The target was the sulfur carrier subunit of an archaeal molybdopterin synthase: MLVVFRAYGPVRDAVGAKTVERELPPDATLEDLLAELLAEHPDLADLLYADGDLGDAVSLTVDGVSVSRLDGLETTLSPGDEVRAAPPIHGG

The starting design was a 66-residue minibinder: SPLEVLKAAIGIAIEALKRELLAIHREGNPAYAGLRRRLAILYVYLLRQYRIVKKAVKRERERQNQ

Here is the predicted structure of the unmutated complex.
Amino acid sequence: MLVVFRAYGPVRDAVGAKTVERELPPDATLEDLLAELLAEHPDLADLLYADGDLGDAVSLTVDGVSVSRLDGLETTLSPGDEVRAAPPIHGG
Amino acid sequence: SPLEVLKAAIGIAIEALKRELLAIHREGNPAYAGLRRRLAILYVYLLRQYRIVKKAVKRERERQNQ
Repeated sequence: MLVVFRAYGPVRDAVGAKTVERELPPDATLEDLLAELLAEHPDLADLLYADGDLGDAVSLTVDGVSVSRLDGLETTLSPGDEVRAAPPIHGG
Repeated sequence: SPLEVLKAAIGIAIEALKRELLAIHREGNPAYAGLRRRLAILYVYLLRQYRIVKKAVKRERERQNQ
């Protein structure tokens, strides 16, 4: 299945592009997507993770829904899903 | 507790591996591209194990407080 990753701020700098597409197996999770991105862009390690889990340096959404309201790293992705990684901001 | 010791040990391994992964990546030597990829896979595996053990520690602490 094809998913879209959109990067903002320091995440965009680490990835070198605003938009990245990835082909994932069916029923792949957010963790599976982030693992592929990290393997290609190791600088993401400190942006995405703290204490072995998703940190708070980056806000992640799946189709506009915060992953903290979903299943976090275990959130299952669907074909055509858009995952956004942006700096957290006070106004949204 | 043995779970808390295991959590700490995995955490130390994660930080050491991250340091070496980033060093190899930033050097940019194509002779190490295969090693970099395998280290990144291992790093992600350790993050998952750390998360599992961290949950187990939390459950153990909650059980002891009942």

The site on the target combined a helical surface, including Ala35, Leu38, Ala39, Pro42 and Ala45, with a loop running from Tyr49 to Asp53. Acidic residues bordered it, among them Glu31, Glu40, Asp43, Asp46 and Glu74. The binder's first helix lay near target Pro42, while its second ran from target Ala39 toward the loop. All structures and binding effects described here were predicted by computation, and none was measured. Each candidate was made from, and compared with, the best design so far, called the template.

The first candidate combined p.Leu22Val and p.Arg48Gly. In the first helix, binder Leu22 had rested against target Pro42, and in the second, Arg48 had formed a salt bridge with target Glu31. Predicted affinity was far lower, and the binder could not be placed reliably. Valine and glycine both favor helices less than the residues they replaced, so either edit may have weakened the fold as well as the interface.

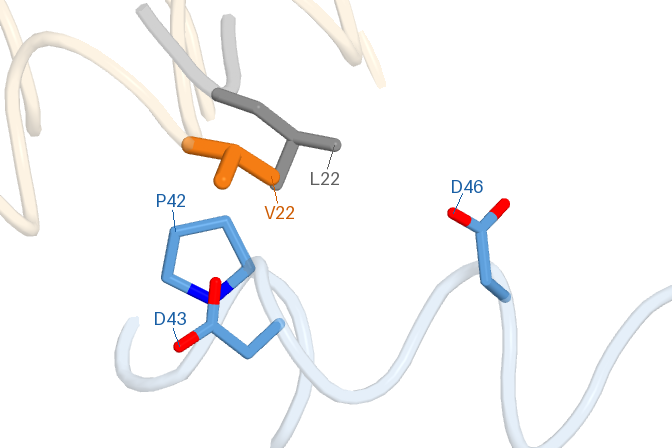
The p.Leu22Val edit, with the old side chain in gray, the new one in orange, and target Pro42, Asp43 and Asp46 in blue. Here and below, any dashes link polar atoms that lie close in one sampled model; the text goes by what most predictions agree on, which may be fewer bonds.

Next came p.Arg36Phe with p.Tyr50Gln, both in the second helix. Binder Arg36 had only grazed target Ala39 and Pro42, whereas Tyr50 had lain against target Asp51 and Gly52 and hydrogen-bonded to the aspartate. The pair ranked far worse and gave no dependable model of the complex. Removing the ring from the loop was a plausible cause, although the new phenylalanine could also have interfered.

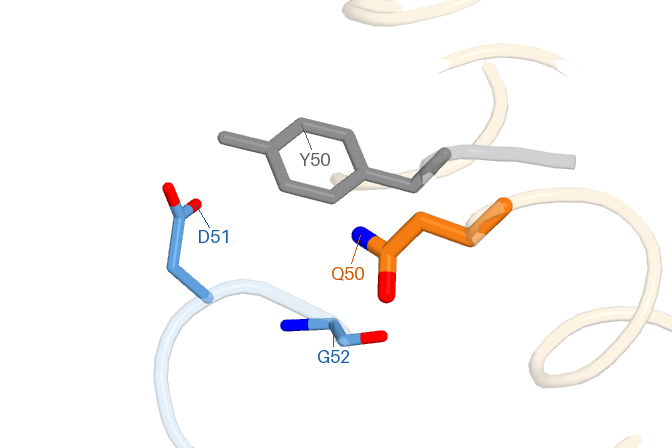
The p.Tyr50Gln edit beside target Asp51 and Gly52.

The single edit p.Leu47Gln changed a second-helix leucine that had touched target Tyr49. This candidate scored above the starting design and became the template. Gln47 kept the tyrosine contact, reached target Gly52 and hydrogen-bonded to its backbone. An amide can pair with an exposed loop backbone as leucine cannot, which probably helped, even though binder Arg48 and Lys54 lost salt bridges.

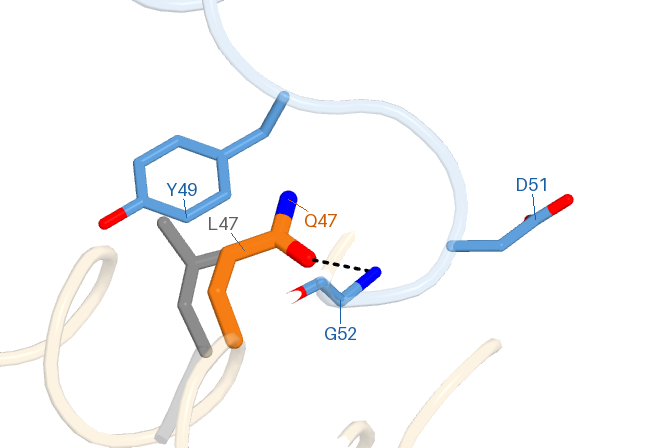
The p.Leu47Gln edit near target Tyr49, Asp51 and Gly52.

At the same position, p.Gln47Val replaced the glutamine that had engaged target Tyr49 and Gly52. The calculation strongly disfavored it. Valine still touched both residues but made no backbone hydrogen bond, and binder Tyr43 lost its bond to the backbone of target Ala45. Together with the leucine result, this suggested that nonpolar contact alone served this position less well than a flexible polar side chain.

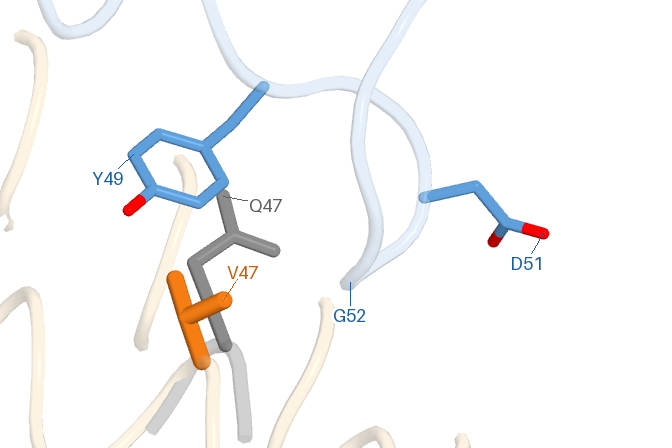
The p.Gln47Val edit with target Tyr49, Asp51 and Gly52.

Another candidate paired p.His25Lys with p.Ile41Ala. Binder His25, in the first helix, had contacted target Pro42 and hydrogen-bonded to Asp43, while Ile41, in the second, had no consistent partner on the target. Predicted affinity was higher, and both edits were carried forward. Lys25 stayed against Pro42 and engaged target Glu40 through a salt bridge and a backbone hydrogen bond. Binder Arg36 also paired with Glu40, and Ala41 lightly touched target Ala35. Better charge pairing may have contributed, but the effects of the two edits could not be separated.

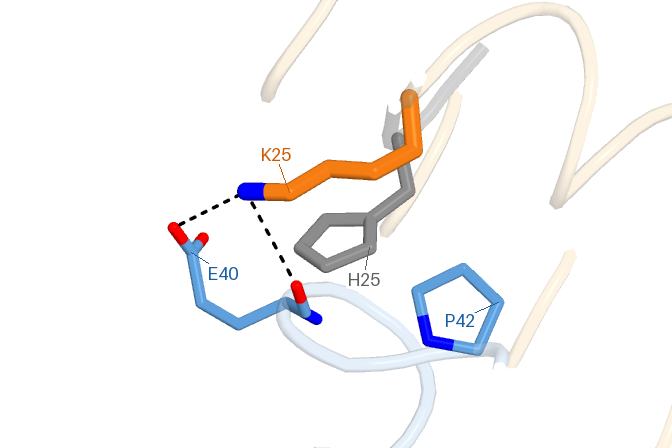
The p.His25Lys edit near target Glu40 and Pro42, with the old binder superimposed on the new pose.

The edits p.Leu22His and p.Arg51Asp were then made together. Binder Leu22 had lain against target Pro42 and Asp43. Arg51, in the second helix, had formed salt bridges with target Glu31, Asp53 and Glu74 and a hydrogen bond to the Gly52 backbone. The candidate scored far below the template. His22 kept the leucine's neighbors, but Asp51 of the binder lost all those polar bonds and sat close to target Asp53. Repulsion between the carboxylates was a likely cost, though the histidine may have added to it.

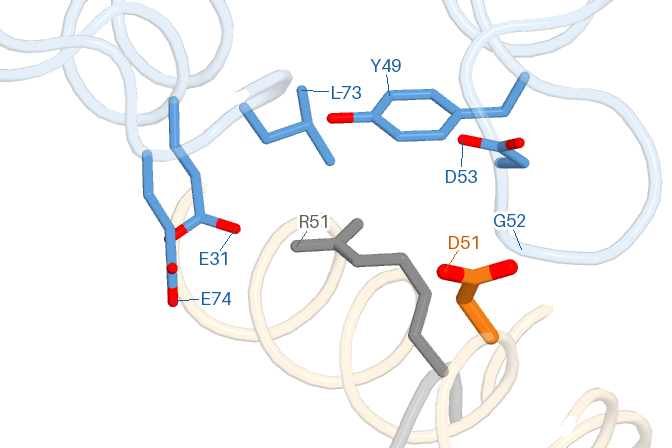
The p.Arg51Asp edit among target Glu31, Gly52, Asp53 and Glu74.

In the candidate carrying p.Leu22Ala and p.Arg37Lys, the same leucine was changed along with a second-helix arginine that had paired with target Glu36. It ranked far worse. Lys37 preserved the salt bridge, whereas Ala22 scarcely reached target Pro42, and binder Arg51 and Lys54 lost salt bridges farther away. Reduced packing at position 22 was a reasonable explanation, although that position was never edited alone.

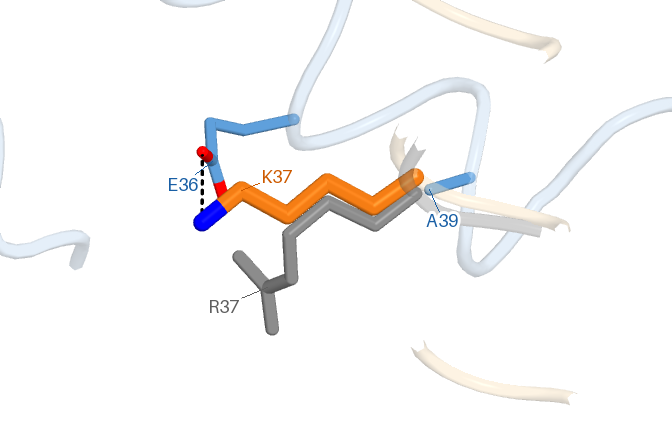
The p.Arg37Lys edit beside target Glu36 and Ala39.

On its own, p.Arg48Val replaced an arginine that, in this template, had only brushed target Glu31 and Glu74. Predicted affinity was lower. Valine made marginal contact with Glu31, and binder Arg51 lost its salt bridge to Glu74. The direct contacts explained little, but a positive, helix-favoring residue may have suited these acidic surroundings better.

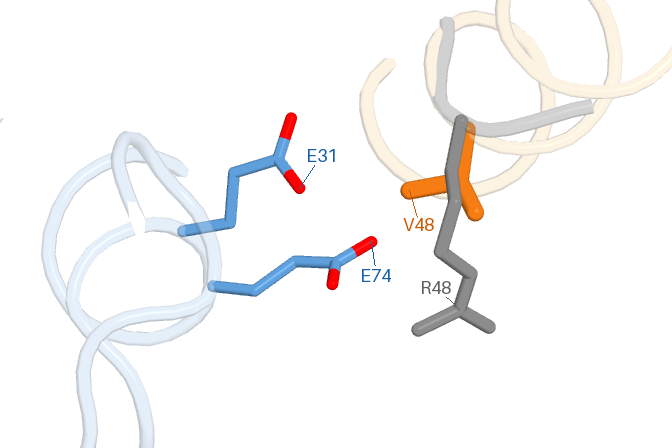
The p.Arg48Val edit near target Glu31 and Glu74.

Two first-helix lysines were changed by p.Lys18Ile and p.Lys25Ile. Lys18 had touched target Ala45 and formed a salt bridge with Asp46, while Lys25 had engaged target Glu40 and Pro42. This combination was strongly disfavored by the calculation, which found no reliable binding position. Losing both positive charges could have been responsible, as could placing two beta-branched residues in one helix.

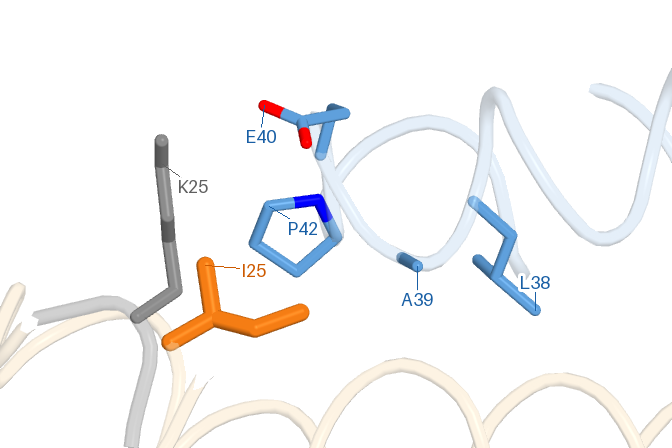
The p.Lys25Ile edit with target Leu38, Ala39, Glu40 and Pro42.

With p.Lys18Leu, only the lysine facing target Ala45 and Asp46 was replaced. The candidate ranked about level with the template, which was retained. Leu18 kept the Ala45 contact without the salt bridge. That bridge therefore appeared dispensable, although gains elsewhere, including a pairing of binder Arg48 with target Glu31, may have offset its loss.

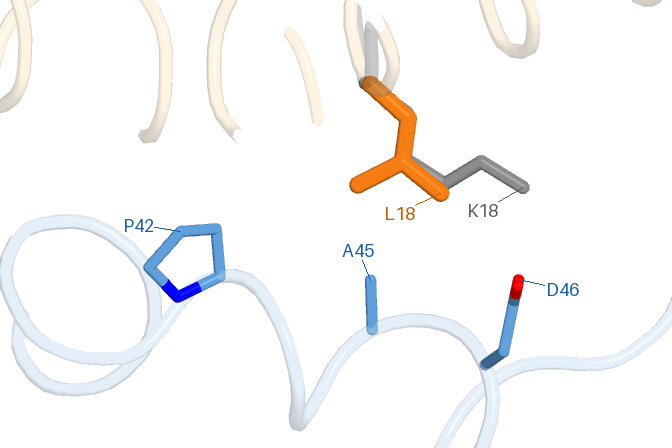
The p.Lys18Leu edit beside target Pro42, Ala45 and Asp46.

The next pair was p.Lys25His and p.Arg51Tyr. Binder Lys25 had bonded to target Glu40, and Arg51 to target Glu31, Asp53 and Glu74. Predicted affinity was much lower. His25 touched only target Pro42, and Tyr51 lay against target Gly52 and Asp53, with no salt bridge at either position. As with the earlier aspartate, the result was consistent with a need for positive charge at binder position 51, though neither candidate isolated it.

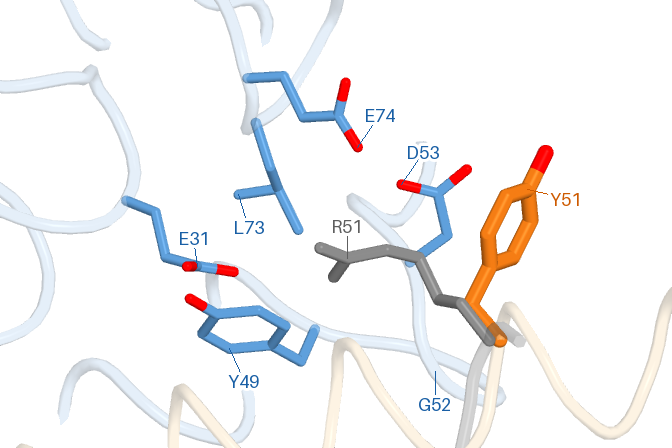
The p.Arg51Tyr edit among target Glu31, Gly52, Asp53 and Glu74.

A further candidate joined p.Lys25Asn to p.Ala41Ile, changing the lysine paired with target Glu40 and the alanine that had skimmed target Ala35. It scored below the template. Asn25 touched target Pro42 and hydrogen-bonded to Asp43, much as the original histidine had, and Ile41 again found no steady partner. Binder Leu22 also lost its packing, so a shift in how the binder sat, caused by either edit, may have been the cost.

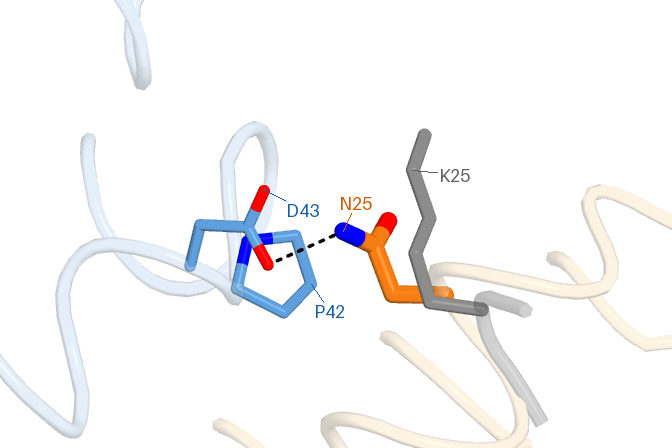
The p.Lys25Asn edit near target Pro42 and Asp43, with the old binder superimposed on the new pose.

Methionine entered both helices through p.Leu21Met and p.Arg36Met. Binder Leu21 had made only slight contact with target Pro42, while Arg36 had bonded to target Glu40 and the Ala39 backbone. The calculation favored this candidate, and it became the template. Met21 nestled against target Leu38 and Pro42, and Met36 against Ala39 and Pro42. Flexible nonpolar chains covering this hydrophobic patch apparently outweighed the loss of the Glu40 salt bridges from binder positions 25 and 36.

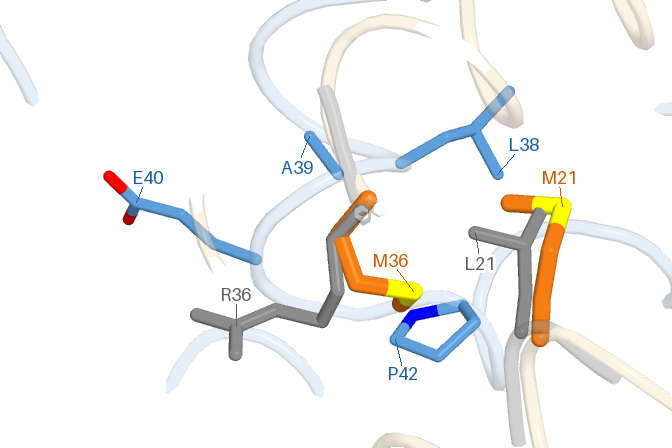
The p.Arg36Met and p.Leu21Met edits around target Leu38, Ala39, Glu40 and Pro42.

The edits p.Ala40Trp and p.Gln47Tyr both fell in the second helix. Binder Ala40 had fitted against target Ala35, Leu38 and Ala39, and Gln47 against target Tyr49. The candidate ranked far worse, and its position on the target was uncertain. Tryptophan was probably too large for the space that alanine had occupied, although the tyrosine might also have fitted poorly.

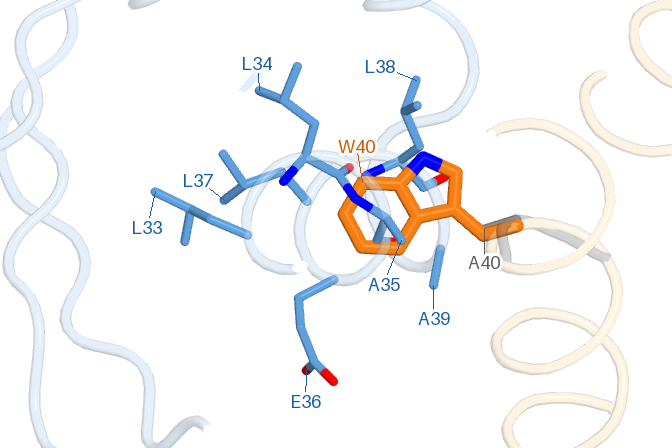
The p.Ala40Trp edit near target Ala35, Leu38 and Ala39, with the candidate superimposed on the template's pose.

The edit p.Lys25Asn was tried again, now with p.Ala41Lys. In this template, binder Lys25 had touched target Pro42 and bonded to the Glu40 backbone, and Ala41 had grazed target Ala35. Predicted affinity was essentially unchanged, and neither edit was kept. Asn25 retained the Pro42 contact, and Lys41 hardly reached Ala35. Lysine at position 25 may have mattered less once its salt bridge was gone, or the earlier asparagine candidate may have suffered mainly from its isoleucine.

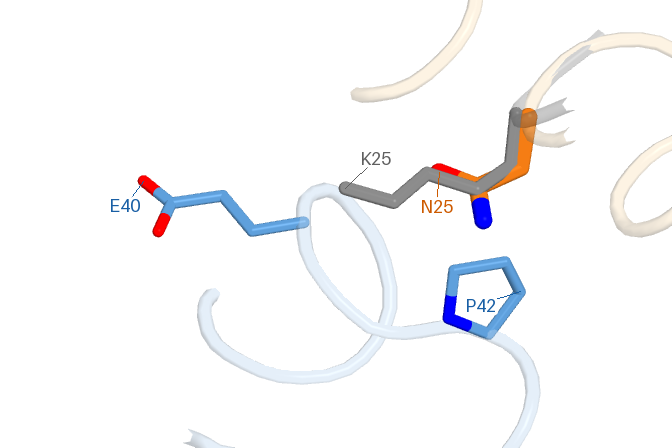
The p.Lys25Asn edit beside target Glu40 and Pro42.

The single edit p.Met36Tyr replaced the methionine that had covered target Ala39 and Pro42. It scored far below the template. Tyr36 kept both contacts and added a hydrogen bond to the backbone of target Leu38. In the binder's first helix, however, Met21 lost target Pro42, Leu22 lost target Asp43, and Lys25 lost its bond to target Glu40. The rigid ring probably displaced that helix, an interpretation also compatible with the earlier phenylalanine candidate.

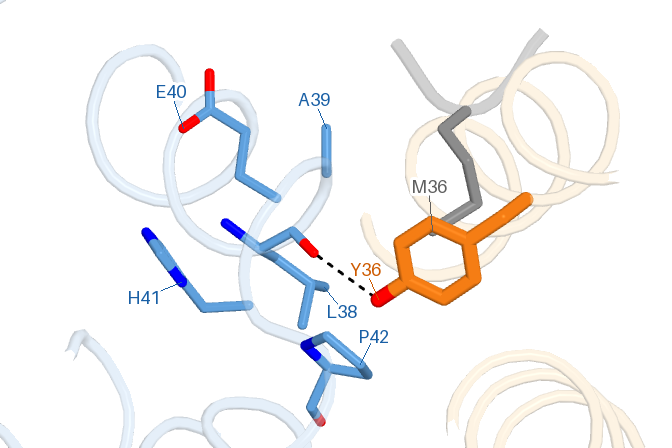
The p.Met36Tyr edit with target Leu38, Ala39, Glu40 and Pro42.

The best design overall carried p.Leu21Met, p.His25Lys, p.Arg36Met, p.Ile41Ala and p.Leu47Gln. It ranked far better than the starting design, and its interface was predicted with confidence.

Its sequence was: SPLEVLKAAIGIAIEALKREMLAIKREGNPAYAGLMRRLAALYVYLQRQYRIVKKAVKRERERQNQ

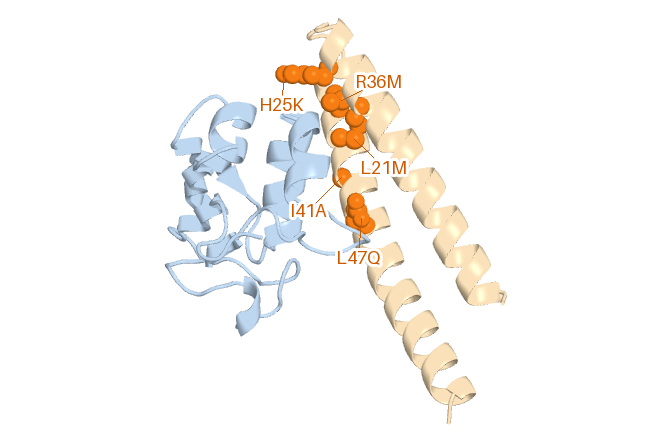
The final complex, with the target in pale blue, the binder in pale orange, and side chains that differ from the starting design as orange spheres.

Taken together, the predictions favored a binder that covered target Leu38, Ala39 and Pro42 with flexible nonpolar side chains, here Met21, Leu22 and Met36. A small residue at binder position 40 sat close against the target helix, with the unedited Tyr43 and Val44 extending the packing. At the target loop, glutamine was preferred to leucine or valine at binder position 47, although its backbone hydrogen bond was absent from the final model, and Tyr50 supplied both a ring and a hydrogen bond. Binder Arg48, Arg51 and Lys54 met the acidic border with positive charge, while positions 18, 25 and 41 tolerated some change. The calculations disfavored an aromatic ring at position 36 and valine at 47 or 48. On the less direct evidence of paired edits, they also argued against bulk at position 40, replacement of Leu22 or Tyr50, and a neutral or acidic residue at position 51.